The target is a DUF1232 domain-containing protein from Porphyromonas cangingivalis: MQAQKIKALFFNDIPRFAKYFSETKLFDKLKRVAGKAAGEILLPILRLFYVMKAPTTPIHRKLHIAAALGYFIFPFDFIPDFLAPVLGFADDLVVATTVLKLVSKYCTDEIEMQAQRTRKRLFSCSK

The starting design is a 64-residue minibinder with three helices: SDDDDDIKELVKQAVPMLKKARKNGGSKRKIAKLKLLLKILLQEMMENGADEKEIEDVIKIVEQ

This is the structural model for those sequences.
Amino acid sequence: MQAQKIKALFFNDIPRFAKYFSETKLFDKLKRVAGKAAGEILLPILRLFYVMKAPTTPIHRKLHIAAALGYFIFPFDFIPDFLAPVLGFADDLVVATTVLKLVSKYCTDEIEMQAQRTRKRLFSCSK
Amino acid sequence: SDDDDDIKELVKQAVPMLKKARKNGGSKRKIAKLKLLLKILLQEMMENGADEKEIEDVIKIVEQ
């Protein structure tokens, strides 16, 4: 078996988690977090979302972002961890900030402005 | 500039996080998230032309 085929099987988790991405469910979770925390904690997630939406972002980078955000949104029920901690958000931020470093060159000033505008809207809606 | 060196540095930071989570009895969700992160970083290393042996060494750590 070719090494490339073995590596492709290893990387299959990326598209698997990407398919759990949902813009609606992302924003539902962000609204819940905004009610409990300062709005600045939302910025890495929002930056990733807008980088993913931008036409200038290569498709494989969009796939990486969708996988990271897909894991952020859903407890993965195929992993036997029925008591996923409410405080698991900190671990999601580590993943989000690391992926954001990977794609940082696609995060334009326009994307930053969009992320900041949405953060302010979500924080105000949390009342 | 050489983005491959930046990605290798991120891998070097993420590998200890995975090992620590395994050692400290981290939840399966935490371990799975760190494995996903390393898979993303490793795919990026491959696309930047990283050496085959480097790729295989990291795969072994992730699948440990």
């Amino acid at each position: 078996m070719q090494a490339q085929k073995i590596k492709a099987l290893f990387f299959n988790d990326i598209p698997r988690f990407a398919k759990y991405f949902s813009e609606t469910k992302l924003f539902d979770k962000l609204k819940r977090v905004a009610g409990k925390a300062a709005g600045e904690i939302l910025l890495p997630i929002l930056r990733l979302f807008y980088v993913m939406k931008a036409p200038t972002t290569p498709i494989h980078r969009k796939l990486h972002i969708a996988a990271a955000l897909g894991y952020f949104i859903f407890p993965f029920d195929f992993i036997p961890d029925f008591l996923a901690p409410v405080l698991g958000f900190a671990d999601d931020l580590v993943v989000a900030t690391t992926v954001l470093k990977l794609v940082s060159k696609y995060c334009t000033d326009e994307i930053e402005m969009q992320a900041q505008r949405t953060r302010k809207r979500l924080f105000s809606c949390s009342k | 500039s050489d983005d491959d060196d930046d990605i290798k540095e991120l891998v070097k930071q993420a590998v200890p996080m995975l090992k620590k989570a395994r050692k400290n009895g981290g939840s399966k969700r935490k371990i799975a998230k760190l494995k996903l992160l390393l898979k993303i970083l490793l795919q990026e290393m491959m696309e930047n032309g990283a050496d085959e042996k480097e790729i295989e060494d990291v795969i072994k750590i992730v699948e440990q």

The target's site is mostly helical, mixing nonpolar and aromatic residues (Ile14, Phe17, Tyr71, Val94, Leu102) with charged ones (Asp13, Arg61, Asp91, Asp92). All structures and binding changes here are computed, and none is confirmed by measurement. Each round compares one replacement in the binder with the parent sequence, the best design so far.

Q: Binder Ile40, in helix 2, rests against target Ile14 and His64. How should I40Q rank against the parent sequence in predicted binding?

A: Below it. The variant has no reliable modelled pose, so any reason is tentative, but a polar amide may suit this nonpolar contact poorly.

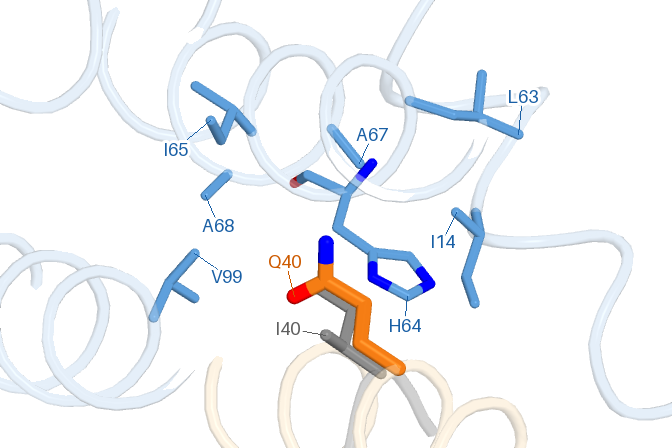
I40Q laid onto the parent's pose, with the old side chain gray, the new one orange, and target residues including Ile14, His64 and Val99 blue. Only one of the repeated predictions is pictured each time, with dashes for its possible hydrogen bonds; the description keeps to bonds found in a majority of the models.

Q: Binder Leu42, in helix 2, touches target Phe10 and Phe11. Is L42E predicted to bind more tightly or more loosely than the parent?

A: More loosely. No dependable pose emerges; a carboxylate is probably a poor substitute for leucine against aromatic rings.

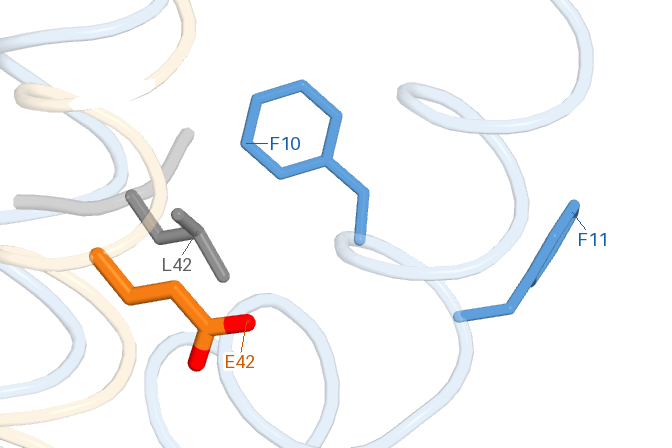
L42E beside target Phe10 and Phe11.

Q: Binder Lys39, in helix 2, touches target Phe10, Asp13 and Ile14, with a salt bridge to Asp13 and a hydrogen bond to the Phe10 backbone. Is predicted binding increased, decreased or unchanged by K39S?

A: Increased, and K39S is carried forward. Ser39 touches only target Ile14, and the binder shifts. Its Arg29 gains target Phe76 and a salt bridge to Asp92, which binder Lys33 loses, while its Ala32 trades target Tyr71 for Phe17. A smaller side chain may let the helix settle more favorably.

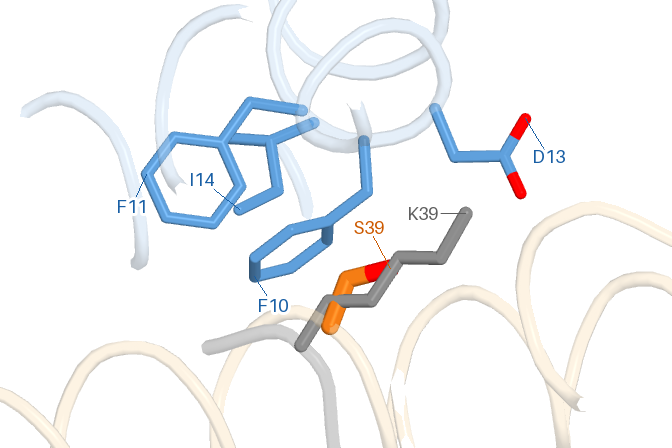
K39S with target Phe10, Asp13 and Ile14.

Q: Binder Ile40 now contacts target Ile14, His64 and Val99. True or false: I40L is expected to cost some binding.

A: True, predicted binding falls. Leu40 keeps target Ile14 and His64 but loses Val99, and binder Ala32 leaves target Phe17. Leucine is similarly nonpolar, so shape probably matters here.

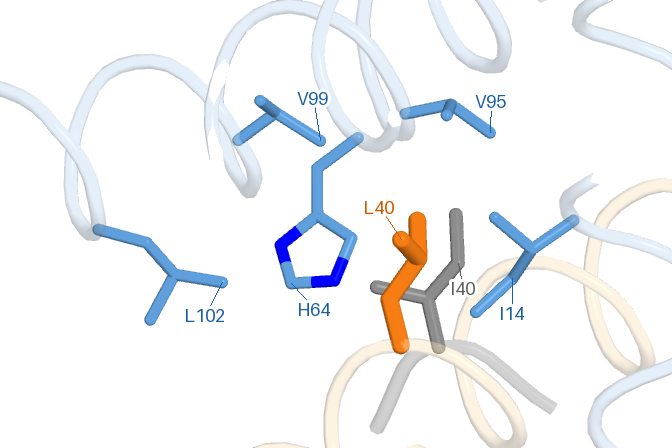
I40L among target Ile14, His64 and Val99.

Q: Binder Glu56, in helix 3, has no lasting contact with the target. Does E56N make the modelled binder less effective?

A: No, about equally effective, and the parent stays. Asn56 also makes no stable contact, which likely explains the indifference.

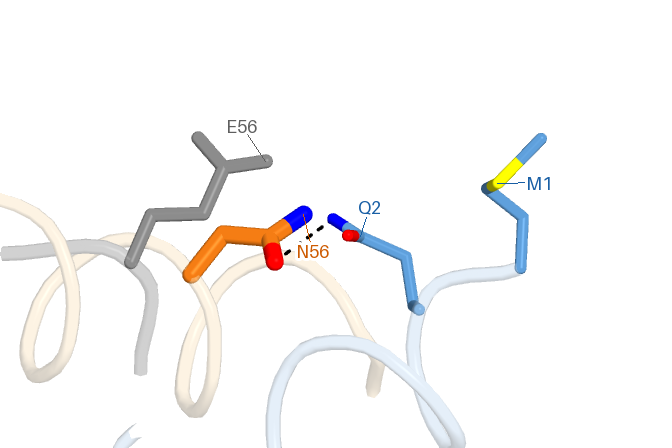
E56N with target Met1 and Gln2.

Q: Binder Lys33, in helix 2, lies against target Tyr71 and Asp91, forming a salt bridge with the latter. Where should K33A rank in predicted binding?

A: Above the parent sequence, so it is kept. Ala33 still touches target Tyr71, and binder Arg29 gains contact with target Tyr71 and Asp91, including a backbone hydrogen bond with Tyr71. Trimming the lysine may give that arginine room, outweighing the lost salt bridge.

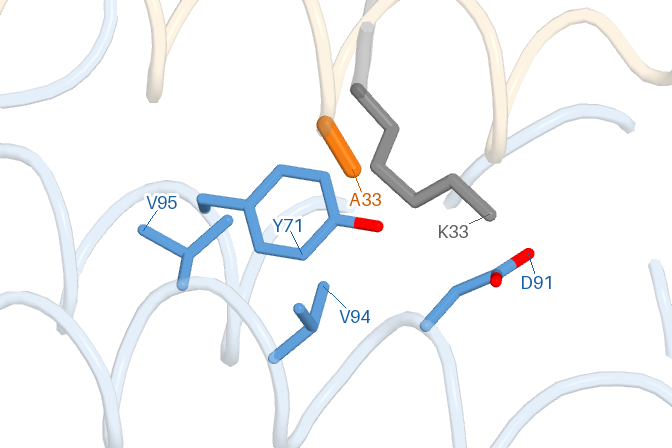
K33A beside target Tyr71 and Asp91.

Q: Binder Arg29, in helix 2, touches target Tyr71, Phe76 and Asp91, makes backbone hydrogen bonds with Tyr71 and Phe74, and pairs with Asp92, though it also sits near the target's like-charged Lys29. Is R29F expected to bind more tightly or more loosely?

A: Far more loosely. The variant cannot be placed with confidence. Phenylalanine can supply neither the salt bridge nor side-chain hydrogen bonds, which presumably outweighs any relief from repulsion.

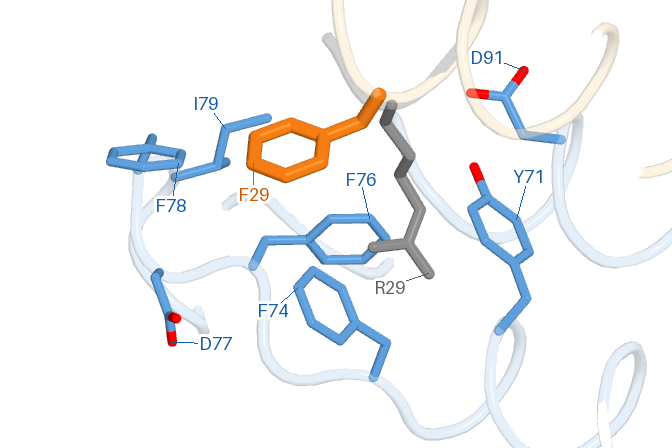
R29F with target Tyr71, Phe74, Phe76 and Asp91.

Q: Binder Glu44, in helix 2, forms a salt bridge with target Arg61. Does E44Y leave computed binding increased, decreased or unchanged?

A: Increased, and E44Y joins the parent sequence. Tyr44 hydrogen-bonds to target Arg61 and lies against Arg61, His64 and Leu102, while binder Glu47 takes over the salt bridge. The ring seems to add packing without leaving the target's charge unpaired.

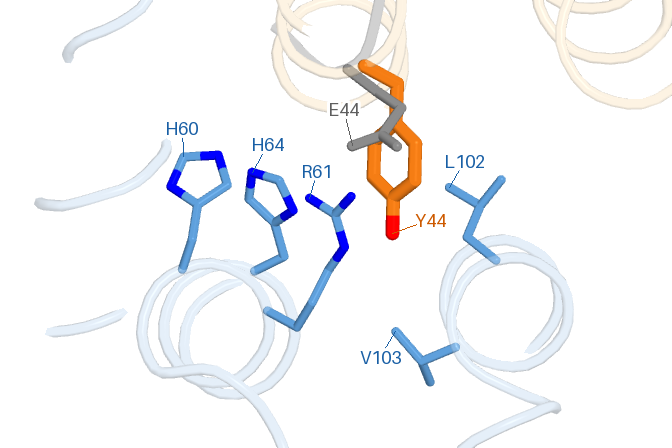
E44Y among target Arg61, His64 and Leu102.

Q: Binder Leu10, in helix 1, only grazes target Thr98. True or false: L10I would cost some predicted binding.

A: True, and the predicted loss is large. Ile10 brushes target Thr98 and Lys101, while binder Tyr44 loses its hydrogen bond to target Arg61 and its contact with His64. The local contacts explain little; branching near the backbone might disturb the binder's own packing.

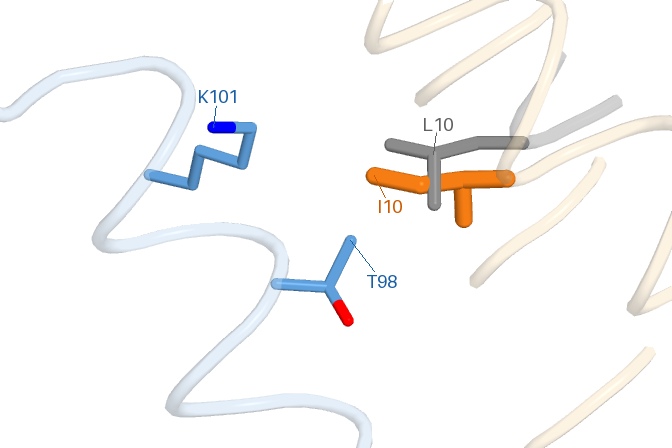
L10I beside target Thr98 and Lys101.

Q: Binder Leu10 thus remains, lightly touching target Thr98. Does L10N render the binder less effective in the prediction?

A: Yes, much less effective. Asn10 still skims target Thr98, but the pose moves, and binder Lys35 loses its salt bridge to target Asp13. Together with L10I, this suggests that leucine's nonpolar shape helps hold the binder's helices in position.

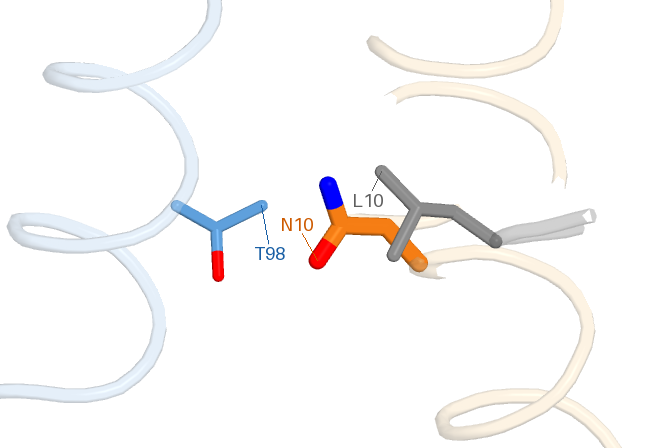
L10N beside target Thr98.

Q: Binder Ala32, in helix 2, contacts target Phe76. How should A32I rank against the parent sequence in computed binding?

A: About level, so it is not adopted. Ile32 adds target Phe17 to the Phe76 contact, but binder Tyr44 loses its hydrogen bond to target Arg61 and its packing with His64. Gains and losses may cancel.

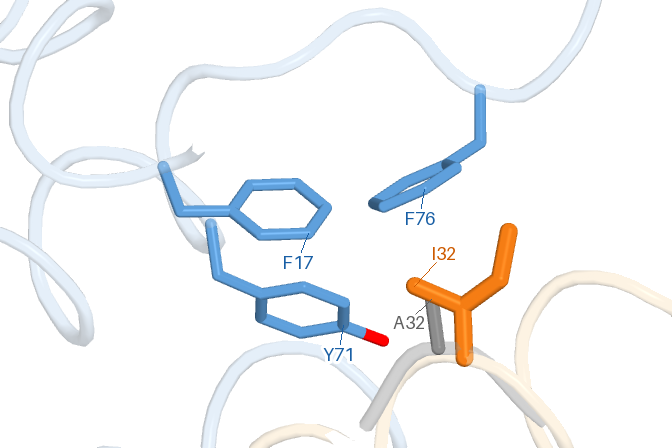
A32I with target Phe17, Tyr71 and Phe76.

Q: Binder Leu36, in helix 2, nestles among target Asp13, Ile14, Phe17, Ala67 and Tyr71. Is L36Y predicted to bind more tightly or more loosely?

A: Much more loosely. There is no trustworthy pose to inspect, but tyrosine is plausibly too bulky for this pocket.

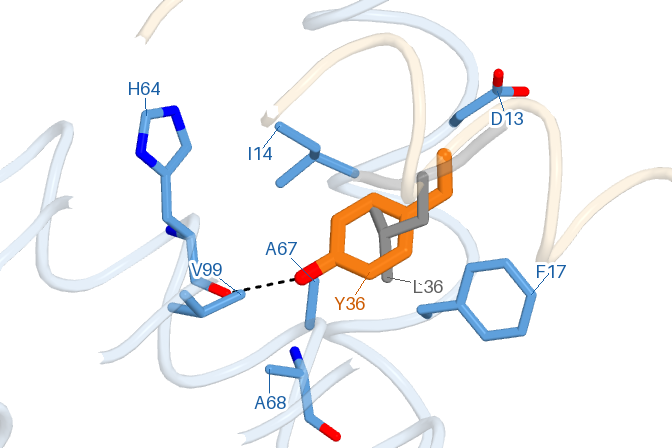
L36Y among target Asp13, Ile14, Phe17 and Ala67.

Q: Binder Ile40 sits against target Ile14 and His64 in this round. Is predicted binding increased, decreased or unchanged with I40R?

A: Greatly decreased, and the pose is uncertain. With glutamine and leucine also faring worse, this position appears to need both isoleucine's nonpolar character and its shape, and a long, charged arginine offers neither.

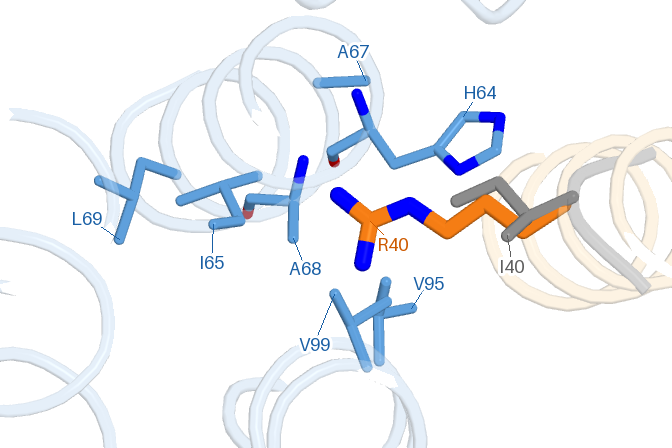
I40R laid onto the parent's pose, with target His64, Ala67, Ala68 and Val99.

Q: Binder Leu38, in helix 2, leans on target Phe10. True or false: L38Y is expected to sacrifice some binding.

A: True, predicted binding drops sharply. Tyr38 still touches target Phe10, but binder Lys35 loses its packing and salt bridge with target Asp13, and binder Tyr44 leaves target His64. The larger ring may unsettle contacts along the helix.

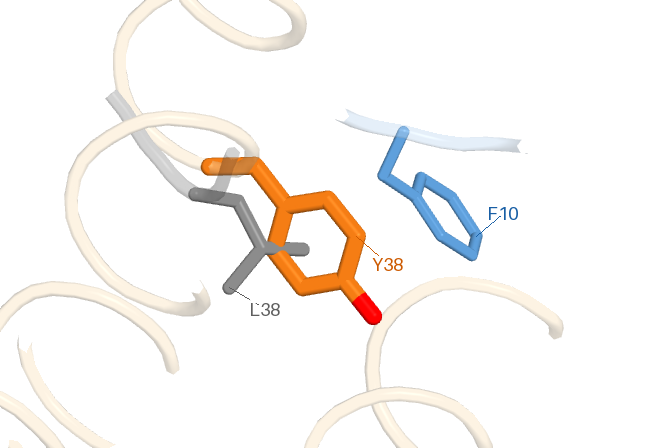
L38Y beside target Phe10.

Q: Binder Leu34, in helix 2, makes no persistent contact with the target. Does L34Y make the modelled binder less effective?

A: No, more effective, and L34Y is carried forward. Tyr34 reaches target Val94, probably extending the interface without disturbing the rest of it.

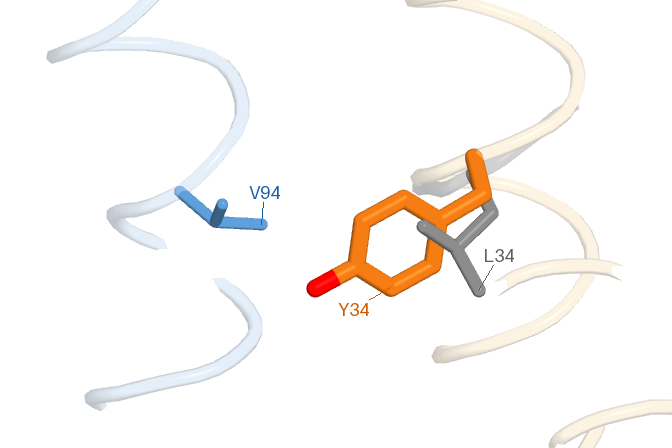
L34Y beside target Val94.

Q: Binder Lys35, in helix 2, lies against target Asp13. Where should K35N rank in predicted binding?

A: Far below the parent sequence. Asn35 hydrogen-bonds to target Asp13, but that apparently cannot replace a long, positive side chain beside the acid.

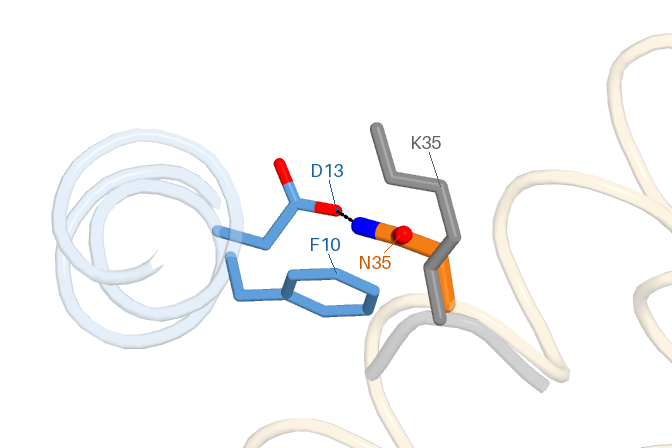
K35N with target Phe10 and Asp13.

The best design, K39S+K33A+E44Y+L34Y, has a confidently modelled interface and is predicted to bind far better than the start: SDDDDDIKELVKQAVPMLKKARKNGGSKRKIAAYKLLLSILLQYMMENGADEKEIEDVIKIVEQ

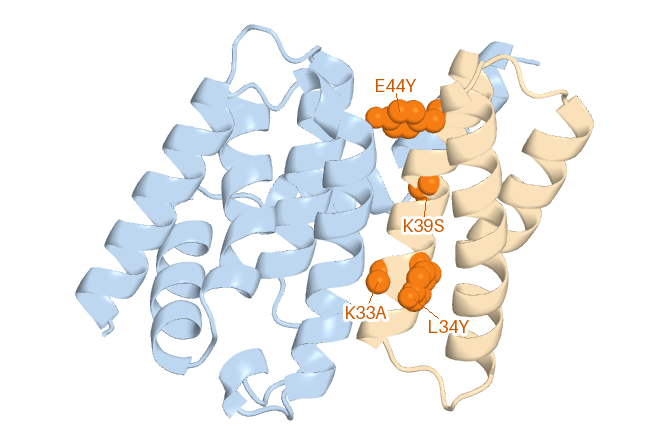
The final complex, with the target pale blue, the binder pale orange, and side chains that differ from the start as orange spheres.

The predictions favor an interface carried by binder helix 2. At its center, closely fitted aliphatic side chains do best: Leu36 against target Ile14, Phe17, Ala67 and Tyr71, and Ile40 against target Ile14 and His64. Tyrosines are favored at binder position 34, reaching target Val94, and at 44, meeting target Arg61, His64 and Leu102. Charge helps selectively, with binder Arg29 near target Asp91 and Asp92, binder Lys35 beside target Asp13, and binder Glu47 paired with target Arg61. At binder positions 33 and 39, however, small residues outrank lysines that form salt bridges.

The predictions argue against polar or reshaped side chains at binder position 40, an acid at 42, tyrosine's bulk at 36 or 38, and giving up the positive residues at 29 or 35. They also favor keeping binder Leu10, even though it scarcely meets the target.